Designing a minibinder against a Streptomycetaceae ATP/GTP-binding protein

A histidine on one of the target's helices is the most distinctive residue of this site, with a ring that can both stack against aromatic side chains and form hydrogen bonds. The target is an ATP/GTP-binding protein from Streptomycetaceae, possibly just one domain of it, and the binder is an 84-residue minibinder. Every structure and outcome here is a computational prediction, and none comes from an assay.

The target sequence: METPHLSGSLIVLVGPPGAGKSTYARRHFPTGRLCLDDYRQMATDNAADQSATPTAAQIQNLLLEARLARGLTTVVDSTNVLPHVRAGLLAHARYYQRPAVAILFELPLAICQARNAARTRQVPQDVVRELHQTTPTAEQLAIEGFTDIRTVDLAQTPAHLGGRTA

The starting binder: MKEKIKELEKRFEELKEEIKELPKSKDDGDFEERRKKLLKAFDDFYEEFMKVLRKDLTGEDLRILARIGKTLNQLFYQIFPYDI

The predicted pose of the binder on its target:
Amino acid sequence: METPHLSGSLIVLVGPPGAGKSTYARRHFPTGRLCLDDYRQMATDNAADQSATPTAAQIQNLLLEARLARGLTTVVDSTNVLPHVRAGLLAHARYYQRPAVAILFELPLAICQARNAARTRQVPQDVVRELHQTTPTAEQLAIEGFTDIRTVDLAQTPAHLGGRTA
Amino acid sequence: MKEKIKELEKRFEELKEEIKELPKSKDDGDFEERRKKLLKAFDDFYEEFMKVLRKDLTGEDLRILARIGKTLNQLFYQIFPYDI
């Protein structure tokens, strides 16, 4: 992957649960990953406590602003499938004069659902379907003003290695 | 342009007030209908927000948009807490 071309950027991962976003982010961006699960865990001792998501989003916004102000590479590791969520991120990137890059995870619904079902903390499958249906196209992301759009498919997000046999 | 930003700020404040009026308990009989109306209002606001964001704006105007965008996302998660 062309990670060096992304230095100093706001990187927005886009895709439903089960698409491999966190695994991809940890592999390609050793620092700067912002994840609401972590902030919910810190705030409530329960990463699955969705009632804490507004608080987790406030924590994420503070870190986002601090990193963008310093020109640090920042990866927002959430579904980011809703246009107004992306609009807020784009406005921040523009304000701090940082490039905004989208990494779009285009995997079949069935794969996302299977991977979600294999996770310790699962999202309800009907929510996975809804978020998958809501996932934007690369064309929509380009219209929104992302300066670079990368697409990641099944071949680039293999299942966790322990779950496969040749 | 300043007029468009004032309109966005006004609409943003209206969204904040509507969220404050959303029932705290799900036992209110019209909670789901009000939630759907708020989701529609977020979609409408997004369209106007993006129209303004795409314009050639000064740094202060961009600061205002960034503040609105930050707060808008926080408010949205009060209506739809699933982010995963």

The histidine is target His84. At the start, the binder's second helix lies against it and against target Ala87, Leu90 and Ala91. The third helix runs from target Tyr95 past Asn61 to Pro54. Each trial mutates the running best, initially the starting design, and is compared with it.

Trial 1 is p.Lys70Tyr, in the binder's third helix. The lysine touches target Asn61 and His92 and forms a salt bridge with Glu65. Per the model, binding moves neither up nor down, so the starting design stays. The tyrosine rests against target Gln58 and Asn61, while binder Phe42 and Phe80 reach target His84 and Leu131. Either the salt bridge is worth little or the new packing offsets its loss.

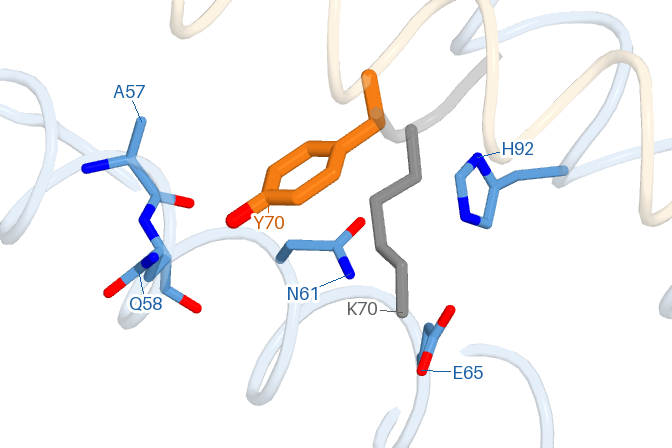
The p.Lys70Tyr mutation near target Gln58, Asn61, Glu65 and His92, with the old side chain gray, the new one orange and target residues blue. In every panel, a dashed line is a polar contact in that particular model; the description keeps to bonds found in a majority of the models.

Trial 2, p.Lys70Arg, replaces the same salt-bridging lysine with another positive residue. The predicted call: no difference. Arginine keeps all the lysine's partners and adds a backbone hydrogen bond with target Asn61, and binder Arg63 bonds to target Tyr95. Such bonds may gain little because they replace bonds to water.

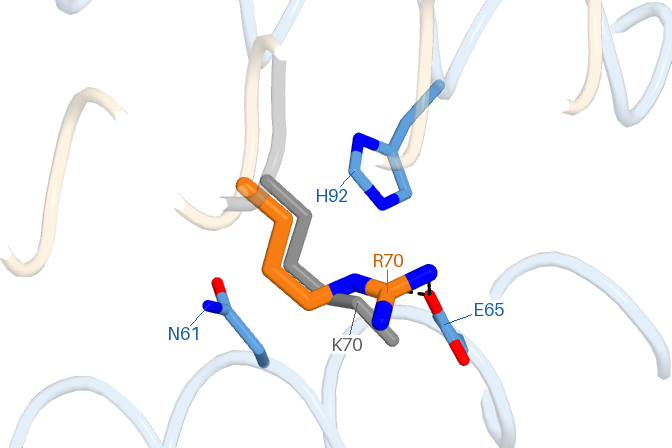
The p.Lys70Arg mutation with target Asn61, Glu65 and His92.

Trial 3, p.Lys70Val, trades that lysine and its reach to target Glu65 for a short nonpolar side chain. Here is what it does in the model: it leaves affinity about unchanged. Valine still meets target Asn61 and His92. Since aromatic, charged and small residues all fare alike, the salt bridge appears dispensable. Lys70 stays.

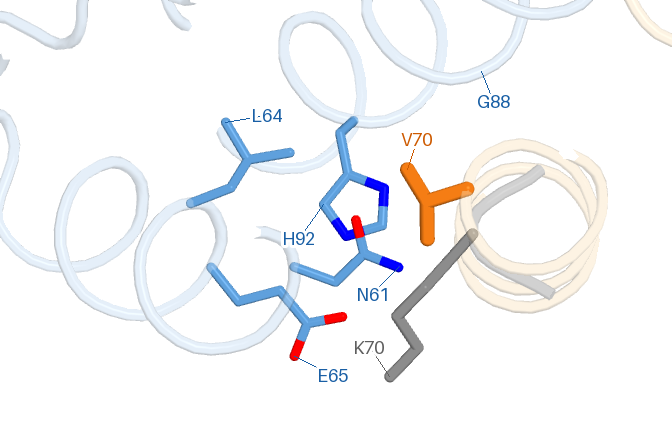
The p.Lys70Val mutation among target Asn61, Leu64, Glu65, Gly88 and His92.

Trial 4 is p.Leu62Thr, early in the third helix, where the leucine leans on target Arg94 and Tyr95. Modelled binding holds level, and the mutation is not kept. Threonine reaches both residues too, and binder Phe42 picks up target His84. A full-sized hydrophobic side chain seems unnecessary here.

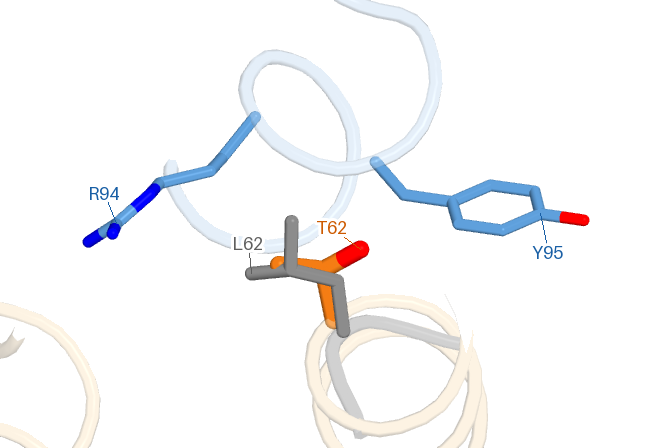
The p.Leu62Thr mutation beside target Arg94 and Tyr95.

Trial 5 is p.Gln78His, toward the other end of that helix, where the glutamine lies against target Pro54. The computed call: better, and this becomes the running best. The histidine has no stable contact with the target, so local packing does not explain the gain. Binder Phe80 now meets target Leu131, and binder Ile84 touches target Val85 and forms a backbone-to-backbone hydrogen bond with Asn80. The benefit may be indirect, through how the binder's tail settles.

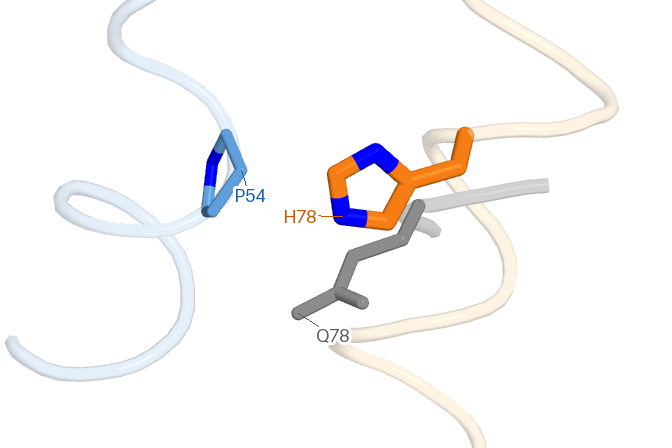
The p.Gln78His mutation with target Pro54.

Trial 6, p.Tyr46Phe, removes a hydroxyl from the second helix, where the tyrosine sits against target His84 and Ala87. The mutation lowers predicted affinity and is dropped. Phenylalanine keeps both contacts and adds target Pro83, but binder Met50 loses target Glu144, Leu53 loses its packing against target Arg94, and the tail's bond to target Asn80 goes. The hydroxyl may help seat the helix. It bonds to target Glu144 in the starting design, though that bond is not evident in the running best.

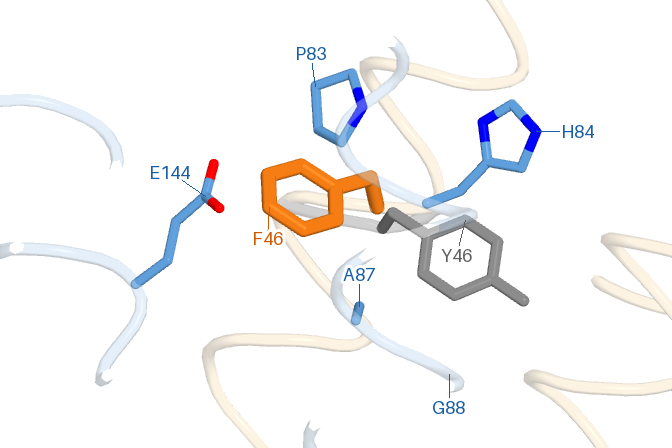
The p.Tyr46Phe mutation among target Pro83, His84, Ala87 and Glu144.

Trial 7 combines p.Leu53Ile and p.Leu62Asn. Binder Leu53, in the second helix, nestles against target Leu90, Ala91 and Arg94, with a backbone hydrogen bond to the arginine, while Leu62 touches target Arg94 and Tyr95. Per the model, binding moves sharply downward, and the pair is discarded. No reliable bound arrangement emerges, so there are no new contacts to read. Position 62 accepts threonine, which casts suspicion on the branching of isoleucine close to the backbone at 53, but neither mutation is tested alone.

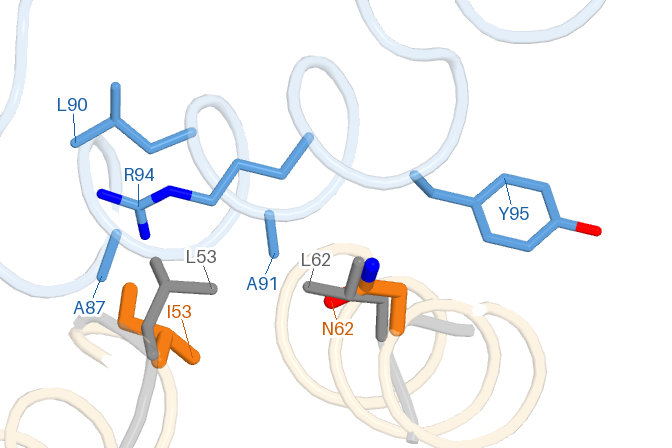
The p.Leu53Ile and p.Leu62Asn mutations with target Leu90, Ala91, Arg94 and Tyr95.

Trial 8 is p.Gln74Val, in the third helix, where the glutamine touches only target Gln58. The predicted call: better, so Val74 joins His78 in the running best. Valine fits against target Pro54, Ala57 and Gln58. A compact nonpolar group probably suits the proline ring and alanine methyl better than an amide does. The gain comes even though binder Phe80 leaves target Leu131 and the tail's bond to target Asn80 disappears, so those contacts look optional.

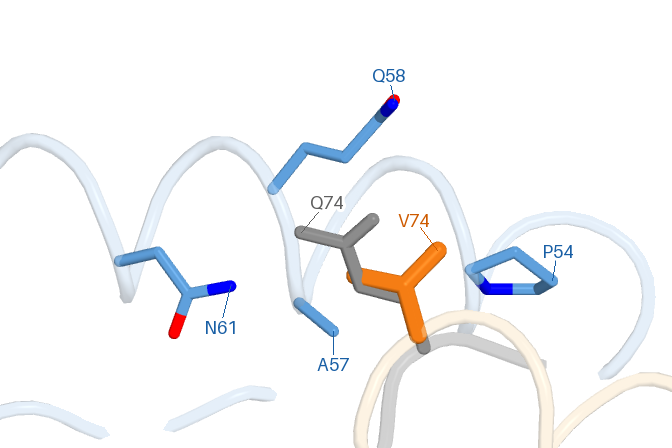
The p.Gln74Val mutation against target Pro54, Ala57, Gln58 and Asn61.

Trial 9, p.Val74Glu, puts a charge in place of the valine that covers target Pro54, Ala57 and Gln58. In the model this lowers affinity, and Val74 stays. Glutamate keeps target Ala57 and Gln58 and hydrogen-bonds to Asn61, but gives up Pro54. Binder Asn73 also gains a bond to the backbone of target His84. Both glutamine and glutamate miss the proline and trail valine, suggesting that nonpolar coverage matters more here than extra hydrogen bonds.

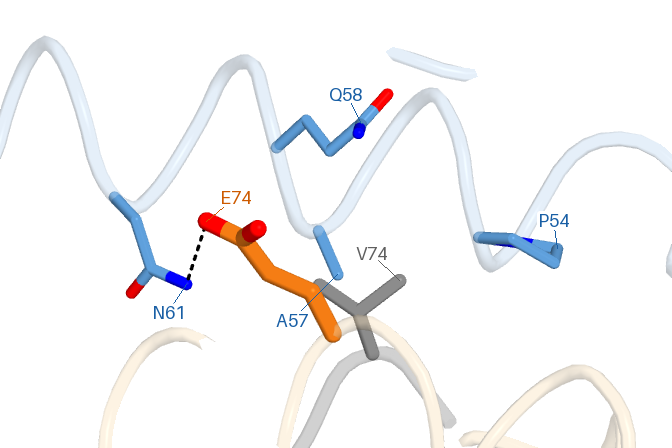
The p.Val74Glu mutation with target Pro54, Ala57, Gln58 and Asn61.

Trial 10 pairs p.Leu62Ser with p.Asn73Thr, both in the third helix. The leucine contacts target Arg94 and Tyr95, and the asparagine only grazes target Val85. Computed binding goes neither up nor down, and neither mutation is kept. Serine retains only Tyr95, while threonine settles against Val85. Elsewhere, binder Asp43 bonds to target His84, Tyr77 reaches target Val85, and Ala66 shifts from target Ala91 to Tyr95. Both positions may be tolerant, or a loss and a gain may cancel.

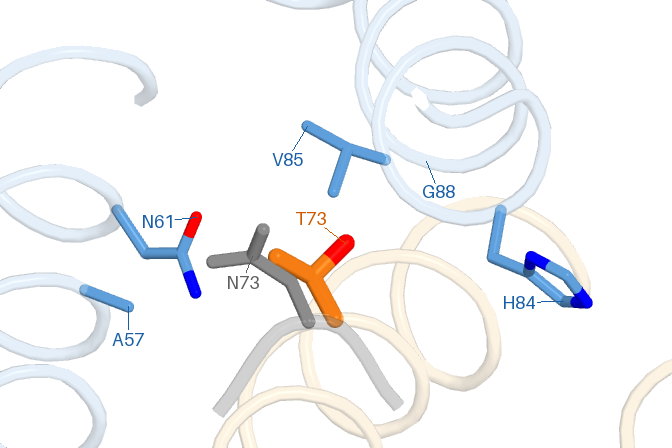
The p.Asn73Thr mutation near target Asn61, His84, Val85 and Gly88.

Trial 11 is p.Ile84Met, at the binder's last residue, which brushes target Ser78 and Thr79. The modelled call: no difference. Methionine finds target Val123 instead. A chain end is often mobile, which may be why the new contact earns nothing.

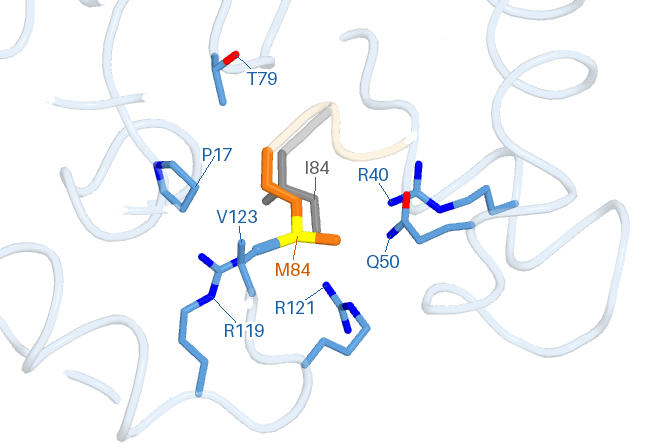
The p.Ile84Met mutation with surrounding target residues, including Arg40, Gln50, Thr79 and Val123.

Trial 12, p.Ile84His, swaps the same lightly attached isoleucine for a polar ring. Predicted affinity stays about the same. This binder histidine also lands on target Val123. With quite different side chains performing alike, the terminus seems to impose little preference, and Ile84 remains.

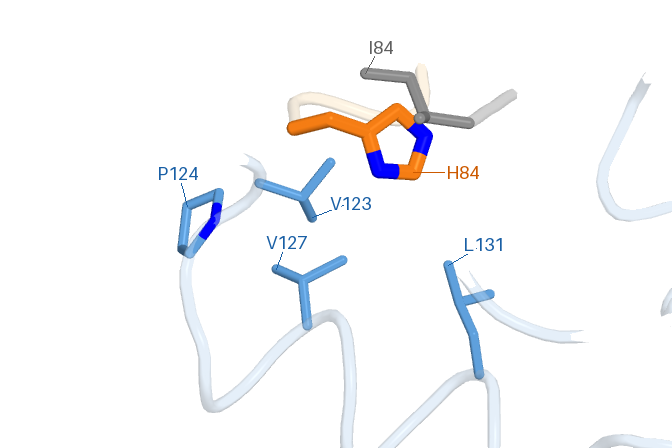
The p.Ile84His mutation near target Val123, Pro124, Val127 and Leu131, with the old binder laid onto the new pose.

Trial 13 is p.Ala66His, where a methyl on the third helix faces target Ala91 and His92. Per the model, binding moves downward, so the alanine stays. The histidine touches target Glu65, His92, Tyr95 and Tyr96 and hydrogen-bonds to His92. The tail gains backbone bonds with target Gln50 and Thr79, while binder Phe42 loses target His84. More contacts need not mean a better fit: a rigid polar ring may be costly to bury here or may nudge the helices out of place.

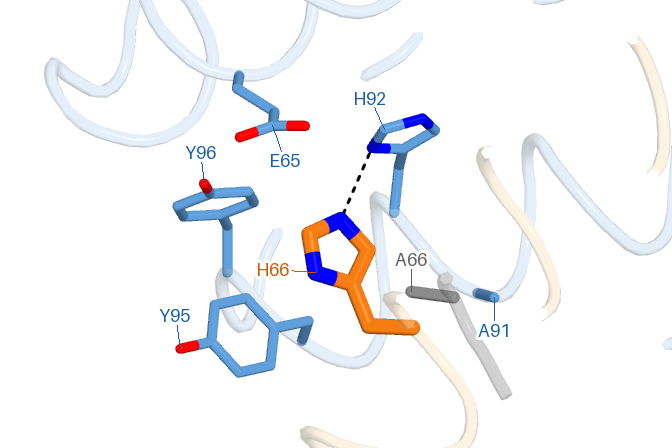
The p.Ala66His mutation among target Glu65, Ala91, His92, Tyr95 and Tyr96.

Trial 14 is p.Gly69Lys, one helical turn further along, where the glycine lies in faint contact with target Gly88. The computed call: much worse, and the mutation is dropped. Lysine presses against Gly88 and bonds to the backbone of target His84, but binder Leu53 comes away from target Leu90. Facing glycines let helices approach closely, and a long charged side chain probably wedges them apart.

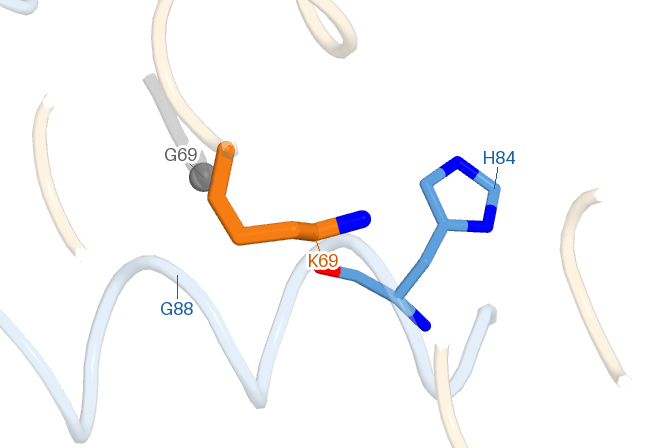
The p.Gly69Lys mutation with target His84 and Gly88.

Trial 15, p.Phe49Leu, shrinks a second-helix residue whose ring covers target Ala87 and Ala91. This lowers predicted affinity a great deal, so Phe49 is retained. Leucine reaches only Ala87, and binder Leu53 again loses target Leu90, although Phe80 regains target Leu131. Alanines leave a shallow surface that a broad ring can fill, and leucine is likely too small to span it.

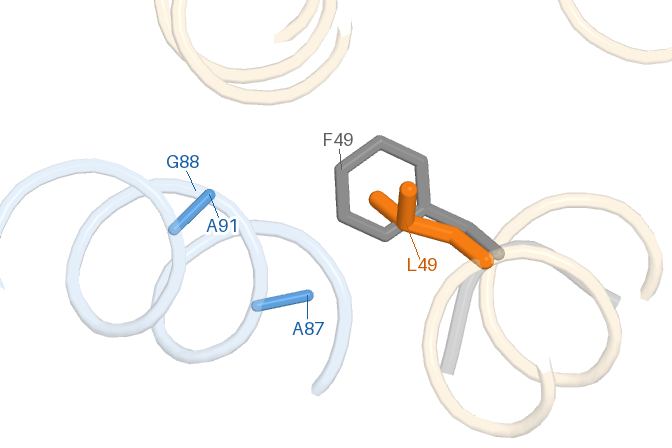
The p.Phe49Leu mutation over target Ala87, Gly88 and Ala91.

Trial 16 combines p.Met50Asn and p.Ala66Met. Binder Met50, in the second helix, touches target Ala87 and Glu144, and Ala66 faces target Ala91 and His92. Modelled binding holds level, and the running best is unchanged. Asn50 barely reaches Ala87, while Met66 keeps the alanine's partners and adds target Tyr95 and Tyr96. Position 66 can apparently hold a larger residue, perhaps because methionine is flexible and nonpolar where histidine is neither, but the two mutations may mask each other.

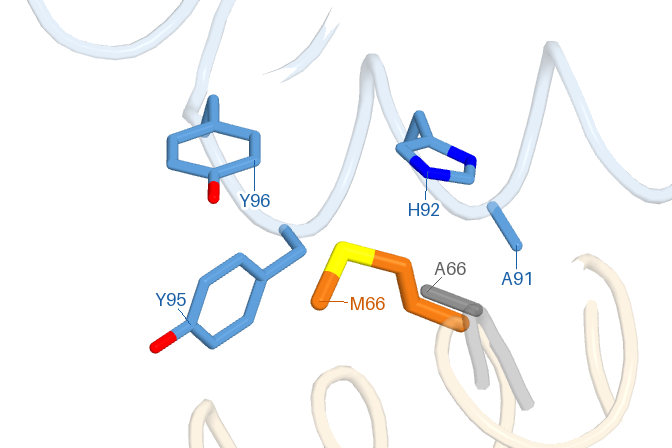
The p.Ala66Met mutation among target Ala91, His92, Tyr95 and Tyr96.

Trial 17 brings together p.Gly69Ser and p.His78Tyr. The glycine skims target Gly88, and in the running best the histidine now rests on target Pro54. The predicted call: better, and both are carried forward. Serine lightly touches target Gly88, Ala91 and His92, and tyrosine keeps Pro54. Binder Asn73 bonds to the backbone of target His84 and Ile84 makes a backbone bond with target Thr79, while Lys70 leaves target His92. Serine may fit a gap too tight for lysine, and aromatic rings stack well on proline, but the credit cannot be divided.

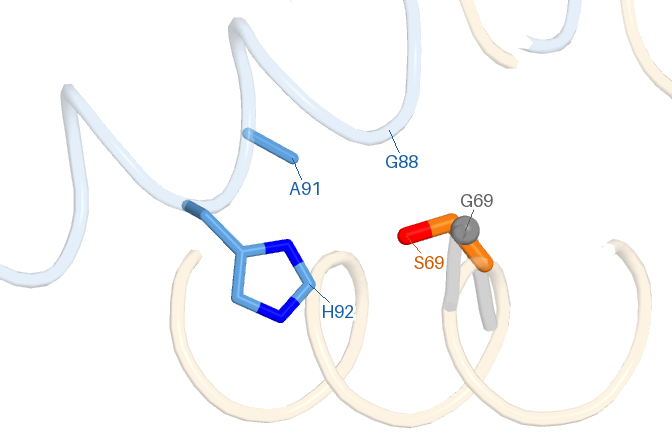
The p.Gly69Ser mutation facing target Gly88, Ala91 and His92.

Trial 18, p.Asn73Gln, lengthens by one carbon the side chain that bonds to the backbone of target His84. In the model it lowers affinity, so Asn73 stays. Glutamine loses that bond and only brushes target Asn61 and Val85, and the tail's bond to target Thr79 goes too. Since the shorter threonine is tolerated in an earlier pair, excess length is a plausible cause.

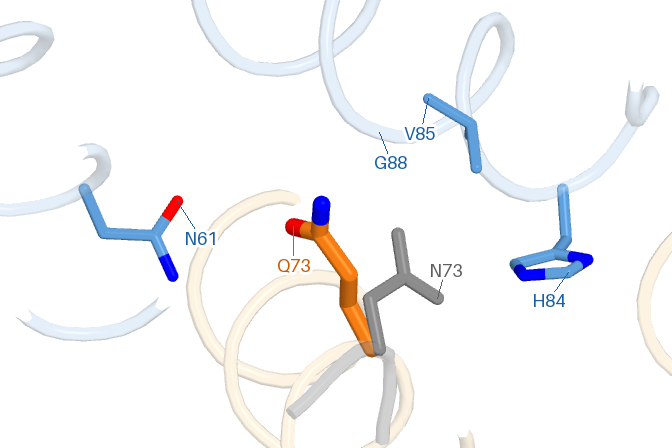
The p.Asn73Gln mutation near target Asn61, His84, Val85 and Gly88.

The best design overall is the one from trial 17, which differs from the start by p.Gly69Ser, p.Gln74Val and p.Gln78Tyr. It is predicted to bind far better than the starting design, and its interface is modelled with confidence.

The final binder: MKEKIKELEKRFEELKEEIKELPKSKDDGDFEERRKKLLKAFDDFYEEFMKVLRKDLTGEDLRILARISKTLNVLFYYIFPYDI

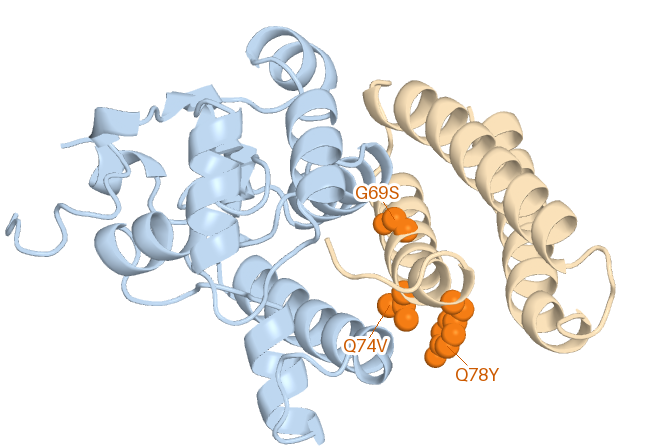
The whole final complex, with the target pale blue, the binder pale orange and the side chains that differ from the start as orange spheres.

The predictions favor a binder that fits closely along the target helix from His84 to Tyr95. They favor a broad aromatic ring at binder position 49 over target Ala87 and Ala91, and tyrosine at 46 beside target His84. Leucine at 53 is best preserved, since two of the large losses coincide with its leaving target Leu90 and the other includes its replacement. Position 69, opposite target Gly88, appears to need a very small residue, and 73 a short one, such as the asparagine that reaches the backbone of target His84. Around target Pro54 and Ala57, the predictions favor a compact nonpolar residue at 74 and, less certainly, a ring at 78.

Binder positions 70 and 84 look permissive, as does 62 when the replacement is threonine. The modelled results argue against a long charged residue at 69, histidine at 66, glutamine at 73, glutamate at 74, and trimming the aromatic side chains at 46 or 49. Across this site, they favor close fit over added hydrogen bonds.